Interviewer: The starting design is a nanobody against a DUF3052 domain-containing protein from Kutzneria sp.

The target sequence is: MEPSGRRKLCSDTKVFAGADVVLAFYRRHADLSDDVTTLVSGLAVTSSLWVCWPRRAGGHRSDITDNLLRELLLPTGLVDVKVAALSQDWSGLKFMWRKELRHLRV

The starting binder is: QVQLQESGGGLVQAGGSLRLSCAASGNIFSTYLMGWYRQAPGKERELVAGIVSGDIKLYADSVKGRFTISRDNAKNTVYLQMNSLKPEDTAVYYCAVHSVDKARGYEPKIYWGQGTQVTVSS

The two are predicted to dock like this:
């Protein structure tokens, strides 16, 4: 049986979870959209979530943009705090729970 | 554009229980949190319990294990069950809704209920 949280999906999407950091890699808008609820519900209030997509400066194409990530995730209670090139091939946008929620616990 | 109607406050002895209710109406589709704040005399209003997207329930340390937040989505009503009440829980309790709206560039806005007094006597 699959463990709780998403470690493997139907597509080439990968999710890596640490104690304080979740890395989630998506190539397609549809796969990301399907996973939003799971990513958010699995994210501890003290943790951060990096959502990563193929980097255009690395020669890749993707229907994912930083604006799409904001469209999908800002209504959930997360907020973007940092953008970075994580490698030659991946862009990432770091999300955290909004500041007023961070002192709360599950 | 969001209206909140609170009920359930009152006077109770330490160790007792109260259940607060808050009915939300209006445009709630852009809501990322429904929850409860409290404000004791001379103190700042603090968020003590909330339900965020994905039905995640969050609590301040001071109330965790004693307070339980729940929601009836069909009625757009949020509840706060407050057990094992202490004099330190005495405050005005405010229902709150945190909204983000694409039309406002996702700027957050907080809507407030009128407040309901909870008094815990020793």

With each chain numbered sequentially, not by an antibody scheme, how does the binder sit?

Designer: In its CDR2 loop, Val52, Ile56 and Leu58 cover a largely hydrophobic target surface that includes Val40, Val45, Trp97, Leu101 and Leu104. Binder Tyr59 and Lys64 hydrogen-bond to the backbone of the target's C-terminal tail. From CDR1 and CDR3, Tyr32 and His98 hydrogen-bond to target Glu100, while binder Lys102 forms a salt bridge with target Glu71. All structures and effects here come from a model that predicts and rates the interface, not from measurement.

Interviewer: That design is our baseline. The first trial puts leucine in place of binder Ser53, which rests against target Thr76. What happens?

Designer: The replacement is computed to be unfavorable. Leucine still meets Thr76, but binder Val52 loses target Leu101, and binder Leu58 loses target Val45. The extra bulk may nudge CDR2 out of position.

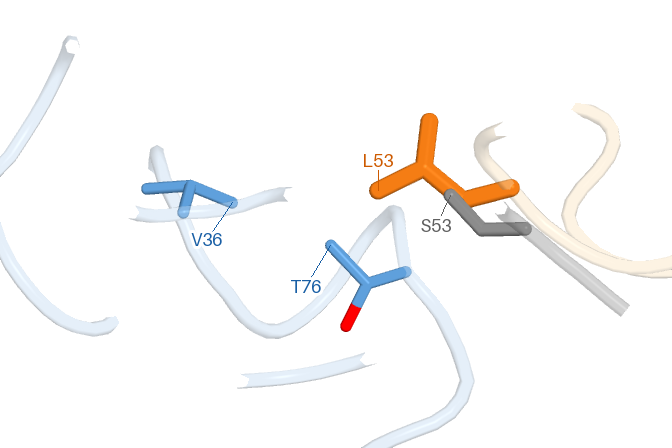
Leucine in place of Ser53 near target Val36 and Thr76, with the old side chain gray, the new one orange and target residues blue. Dashes in these pictures mark polar contacts in a single prediction; some don't hold up in repeat predictions, and the text doesn't count them.

Interviewer: What about tryptophan in place of Pro108, a CDR3 residue that grazes target Arg98?

Designer: That is computed to be strongly unfavorable, and the binder has no reliable placement. Losing proline's backbone constraint or adding a large ring could disturb the loop, but there are no contacts to judge by.

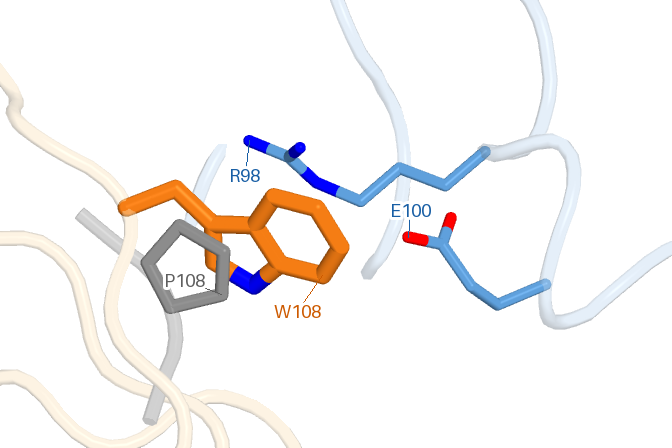
Tryptophan in place of Pro108, with target Arg98 and Glu100.

Interviewer: And glycine in place of binder Ser53, the residue against target Thr76?

Designer: Glycine is computed to be unfavorable. It only brushes Thr76, so removing the side chain probably costs a small contact and may loosen the loop.

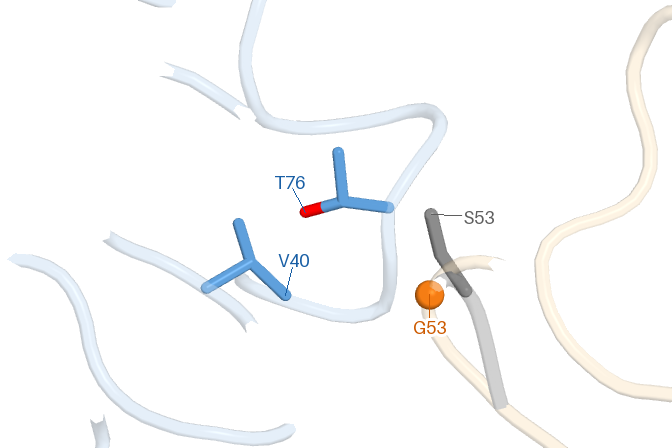
Glycine in place of Ser53, with target Val40 and Thr76.

Interviewer: In CDR1, Leu33 lies against target Leu101. How does methionine in its place fare?

Designer: It is computed to be unfavorable. Methionine keeps the Leu101 contact, but the binder's framework residue Leu47 loses a backbone hydrogen bond to target His103. The longer chain may alter how the target's tail settles.

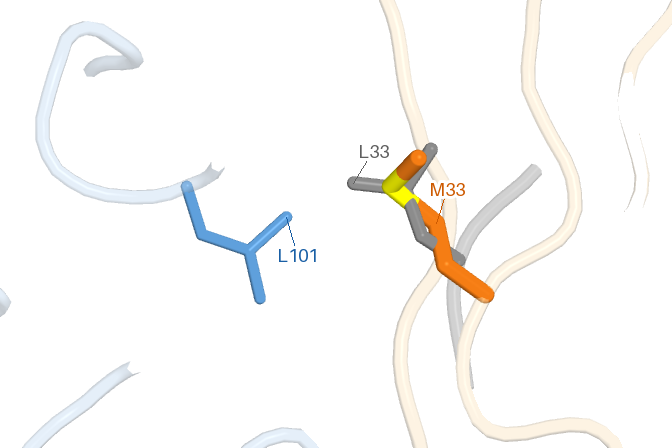
Methionine in place of Leu33, with target Leu101.

Interviewer: Next is threonine in place of binder Tyr32, which touches target Pro75, Thr76, Gly77 and Arg98 and hydrogen-bonds to Glu100.

Designer: This one is computed to be very unfavorable, leaving no dependable pose. Threonine is probably too short to span that surface and reach Glu100.

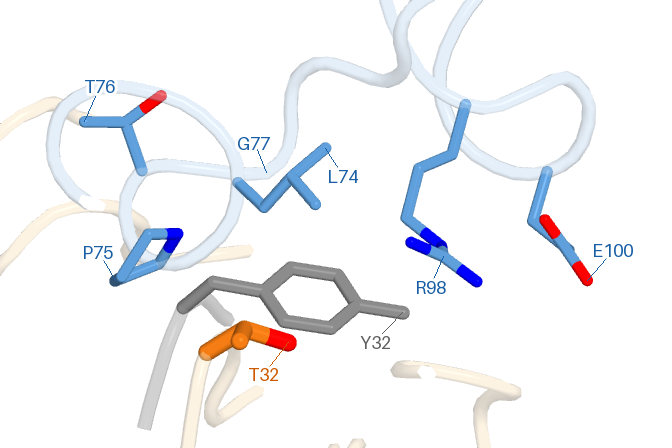
Threonine in place of Tyr32, with target Pro75, Thr76, Gly77, Arg98 and Glu100.

Interviewer: Asp55 in CDR2 has no consistent contact with the target. What does phenylalanine in its place do?

Designer: It is computed to be favorable, and Phe55 joins the baseline. The ring lies on Thr37 and Ser41 of a target helix, and binder Leu58 and Pro108 gain contacts with target Arg105 and Arg98, respectively. The newly covered surface seems to outweigh some losses, including binder Leu47's hydrogen bond and binder Ile56's contact with Ser41.

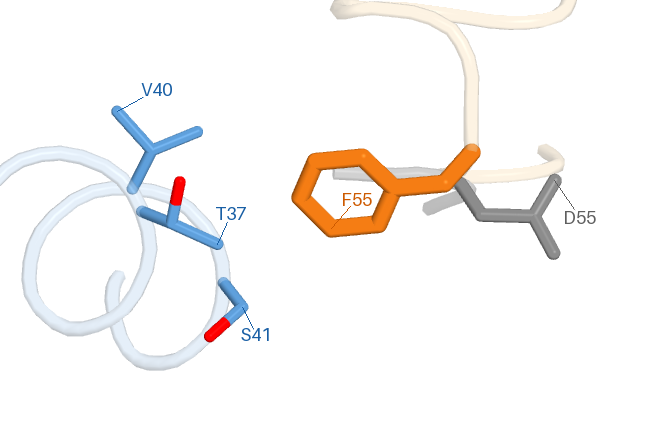
Phenylalanine in place of Asp55, with target Thr37, Val40 and Ser41.

Interviewer: Now two binder replacements come together: histidine in place of Tyr32 and glutamate in place of Phe55. The tyrosine meets target Thr76, Gly77, Arg98 and Glu100, and the phenylalanine meets Thr37 and Ser41.

Designer: The pair is computed to be about neutral, so the baseline stays. Glu55 has no steady partner, His32 touches target Pro75, and the pose shifts. Binder Val52 leaves target Trp97 and Leu101, while binder Leu33 gains a backbone hydrogen bond with Pro75. The new arrangement may offset what is lost.

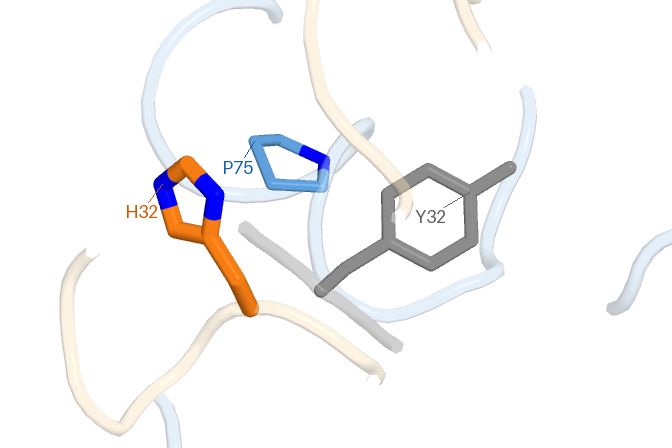
Histidine in place of Tyr32 beside target Pro75, with the old binder laid onto the new pose.

Interviewer: What of phenylalanine in place of binder Val52, which sits against target Trp97 and Leu101?

Designer: The effect is computed to be strongly unfavorable, and no trustworthy pose emerges. Valine probably fills the available space already, so a ring would crowd it despite being hydrophobic.

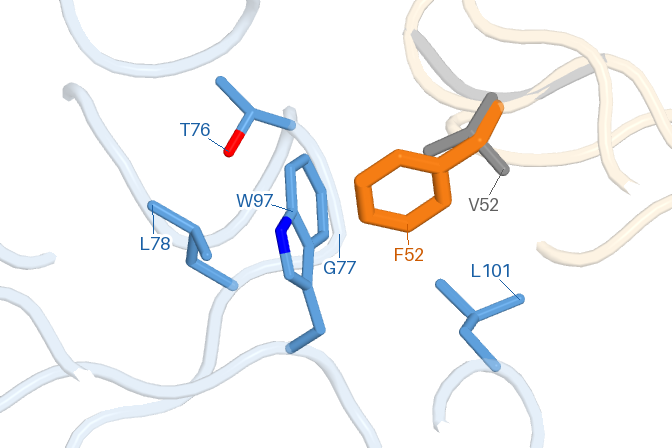
Phenylalanine in place of Val52, laid onto the earlier pose near target Thr76, Leu78, Trp97 and Leu101.

Interviewer: In the current baseline, binder Ser53 hydrogen-bonds to the backbone of target Thr76. How does glycine in its place do here?

Designer: Here it is computed to be strongly unfavorable. Glycine only skims target Pro75 and Thr76, and binder Leu33 and Leu58 lose target Leu101 and Val45, respectively. Losing the hydroxyl's hydrogen bond may explain the greater cost in this setting.

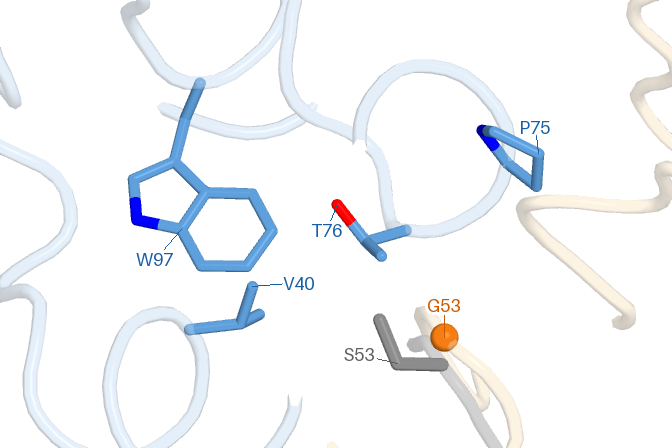
Glycine in place of Ser53, with target Val40, Pro75, Thr76 and Trp97.

Interviewer: Binder Ile56 touches target Val40 and Trp97. Suppose leucine takes its place?

Designer: That is computed to make little difference and is not kept. Leucine holds Trp97 but gives up Val40, which binder Phe55 picks up, so the neighbors appear to share the job of covering this patch.

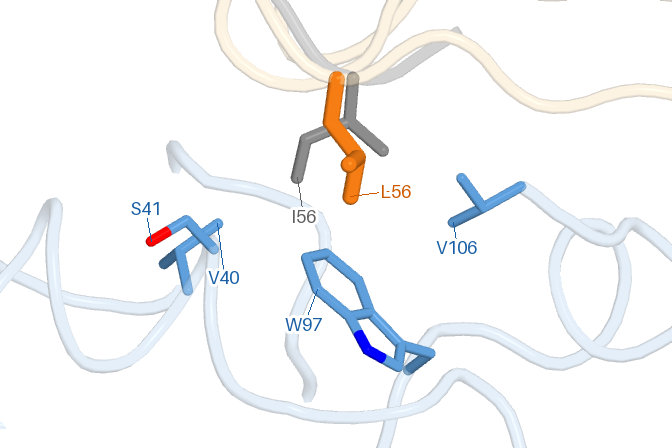
Leucine in place of Ile56, with target Val40, Ser41, Trp97 and Val106.

Interviewer: Another trial puts leucine in place of binder Phe55, which lies on target Thr37 and Ser41, and isoleucine in place of binder Leu58, which contacts target Val45, Leu104, Arg105 and Val106.

Designer: Together they are computed to be very unfavorable. Leu55 hardly reaches the helix, and Ile58 retains only Leu104. Thinner packing at both sites is the likely cause, though neither replacement can be blamed alone.

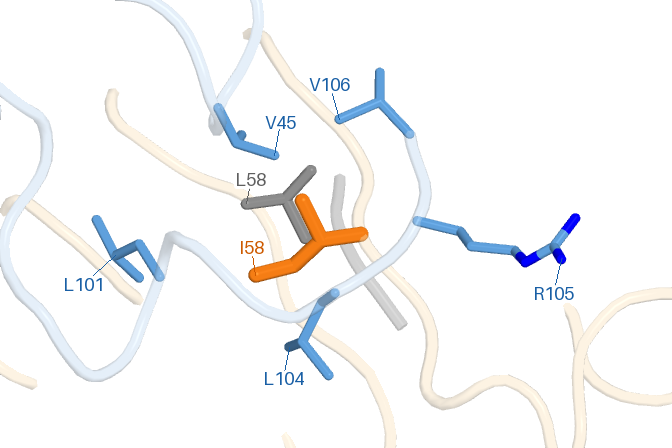
Isoleucine in place of Leu58, with target Val45, Leu101, Leu104, Arg105 and Val106.

Interviewer: And leucine in place of Ile28, a CDR1 residue without a steady target contact?

Designer: It is computed to be essentially neutral, and the baseline stands. Binder Tyr106 gains a contact with target Arg70, but the leucine itself stays off the target, which probably explains the indifference.

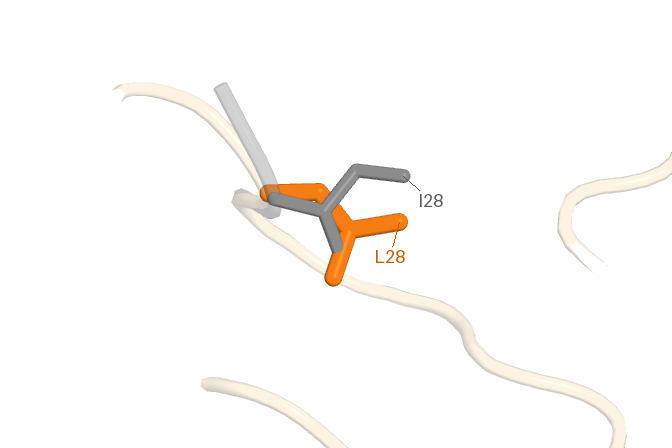
Leucine in place of Ile28, with no target residue close enough to draw.

Interviewer: Consider arginine in place of binder Tyr32 with phenylalanine in place of binder Tyr59. Tyr32 engages target Thr76, Gly77, Arg98 and Glu100, while Tyr59 pairs backbone to backbone with target Arg105.

Designer: This combination is computed to be unfavorable. Phe59 keeps the backbone bond, but Arg32 rests on target Pro75 in a shifted pose. Binder Ser53 loses its hydrogen bond, and binder Ile56 loses target Trp97. The change at position 32 looks the likelier cause, though it isn't isolated.

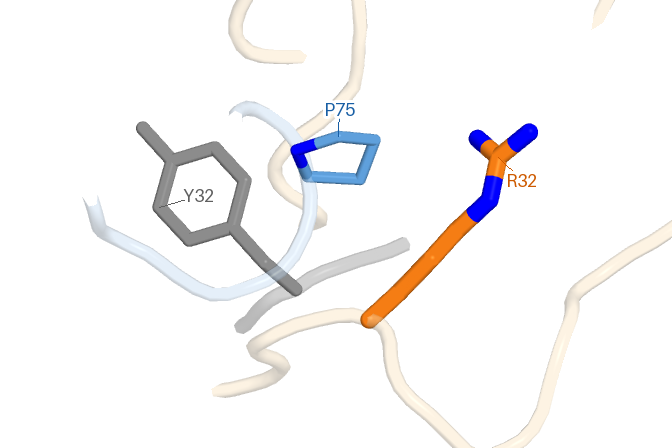
Arginine in place of Tyr32 beside target Pro75, with the old binder laid onto the new pose.

Interviewer: How about valine in place of binder Thr31, which grazes target Pro75, plus methionine in place of binder Leu58, which contacts target Val45, Leu104, Arg105 and Val106?

Designer: The pair is computed to be favorable, and both enter the baseline. Val31 still only grazes Pro75, while Met58 holds Val45, Leu104 and Val106. Binder Ser53 and Phe55 gain packing on target Thr76 and Val40, respectively, although binder Lys64 loses its packing on Val106. Flexible methionine may let CDR2 settle better, but the credit can't be divided.

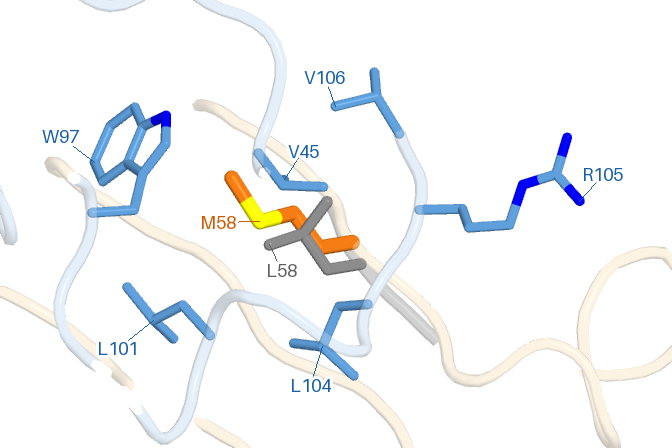
Methionine in place of Leu58, with target Val45, Trp97, Leu101, Leu104, Arg105 and Val106.

Interviewer: In CDR3, Tyr106 lies along a target helix at Arg70, Glu71 and Leu74. What does tryptophan in its place give?

Designer: The result is computed to be about even, so tyrosine stays. Tryptophan touches the same residues, while binder Val100 loses target Pro75. Either aromatic ring seems sufficient for this helix face.

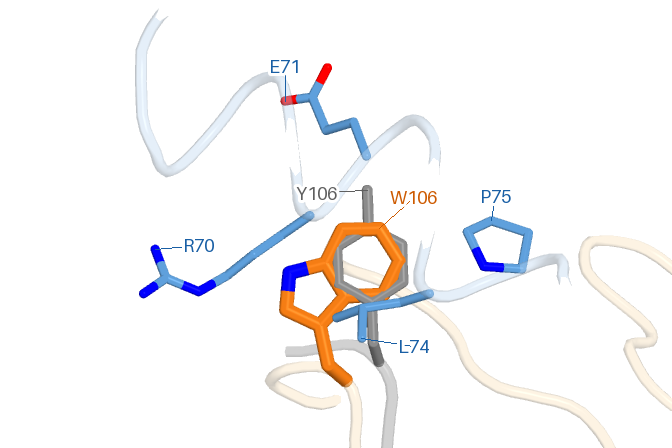
Tryptophan in place of Tyr106, with target Arg70, Glu71, Leu74 and Pro75.

Interviewer: Now take glycine in place of binder Ser53 together with leucine in place of binder Ile56. The serine touches and hydrogen-bonds to target Thr76, and the isoleucine meets target Val40 and Trp97.

Designer: They are computed to be roughly neutral and are not carried forward. Glycine loses the hydrogen bond, while Leu56 reaches target Ser41, Trp97 and Val106. That repacking may compensate, but the baseline has also changed since the earlier glycine trials, so the cost of losing serine seems to depend on its surroundings.

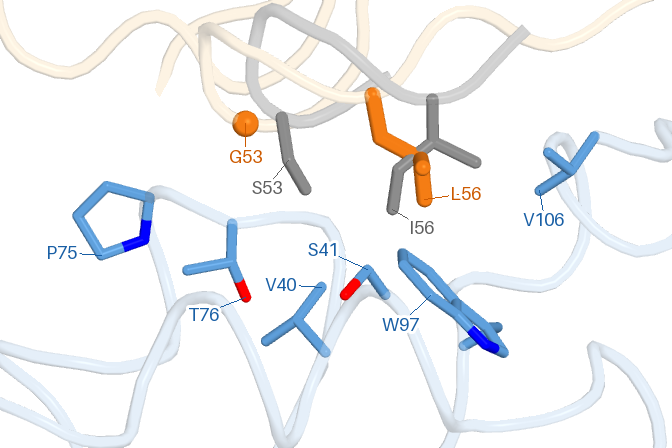
Leucine in place of Ile56 and glycine in place of Ser53, with target Val40, Ser41, Pro75, Thr76, Trp97 and Val106.

Interviewer: What about proline in place of binder His98, which hydrogen-bonds to target Glu100, with asparagine in place of binder Tyr106, which covers target Arg70, Glu71 and Leu74?

Designer: That trial is computed to be strongly unfavorable, and the binder can't be placed with confidence. Proline cannot donate the hydrogen bond and may distort CDR3, while asparagine lacks an aromatic face. Either or both could be responsible.

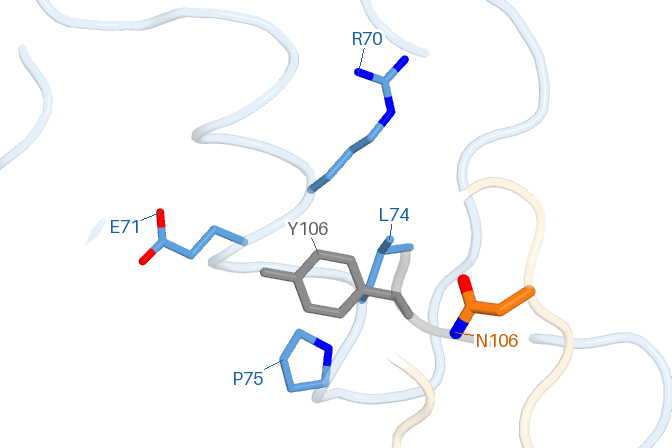
Asparagine in place of Tyr106, laid onto the earlier pose near target Arg70, Glu71, Leu74 and Pro75.

Interviewer: And tryptophan in place of both Phe55 and Tyr59 in the binder? The former covers target Thr37, Val40 and Ser41, and the latter has the backbone bond with target Arg105.

Designer: The double replacement is computed to be unfavorable. Trp55 touches Thr37 and hydrogen-bonds to Ser41 but loses Val40, while Trp59 keeps the backbone bond and adds target Val106. The larger ring may fit the helix less well, though the two effects aren't separable.

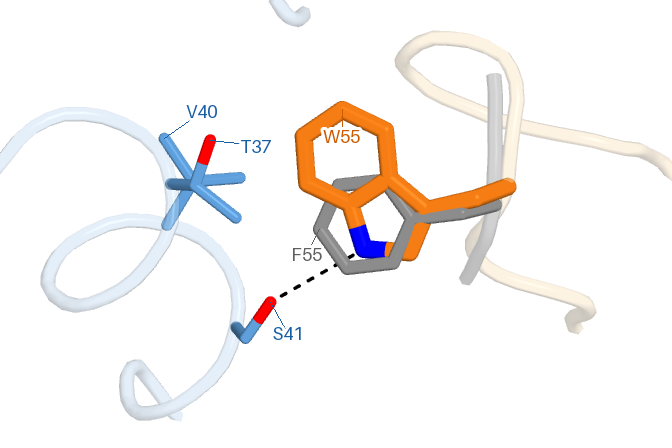
Tryptophan in place of Phe55, with target Thr37, Val40 and Ser41.

Interviewer: Which design comes out best overall?

Designer: The one with valine in place of Thr31, phenylalanine in place of Asp55 and methionine in place of Leu58. It is computed to be far more favorable than the start, and its interface is predicted with confidence.

Its sequence is: QVQLQESGGGLVQAGGSLRLSCAASGNIFSVYLMGWYRQAPGKERELVAGIVSGFIKMYADSVKGRFTISRDNAKNTVYLQMNSLKPEDTAVYYCAVHSVDKARGYEPKIYWGQGTQVTVSS

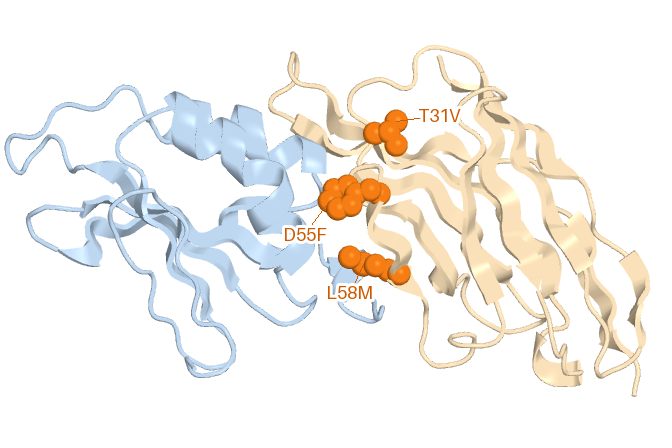
The whole final complex, with the target pale blue, the binder pale orange and the side chains that differ from the start as orange spheres.

Interviewer: So what does this target want from a binder?

Designer: The predictions favor a CDR2 with hydrophobic side chains sized to their sites. That means compact Val52 against target Trp97 and Leu101, Phe55 on the target helix around Val40, and isoleucine or leucine at binder position 56. Met58, favored in company with binder Val31, spans target Val45 and the tail. Serine is the safest choice at binder position 53, where it can bond to target Thr76, while binder position 59 holds the tail through its backbone.

Around that core, they favor binder Tyr32 and His98 as hydrogen-bond partners for target Glu100, and an aromatic ring at binder position 106 against the target's Arg70 to Leu74 stretch. Binder Lys102 keeps its salt bridge with target Glu71, though no trial tests it.

They weigh against extra bulk at binder positions 52, 53 and 108, methionine at 33 and threonine at 32. Histidine at 32 and glycine at 53 break even only alongside another replacement, with the contacts rearranged, so neither should be assumed safe alone.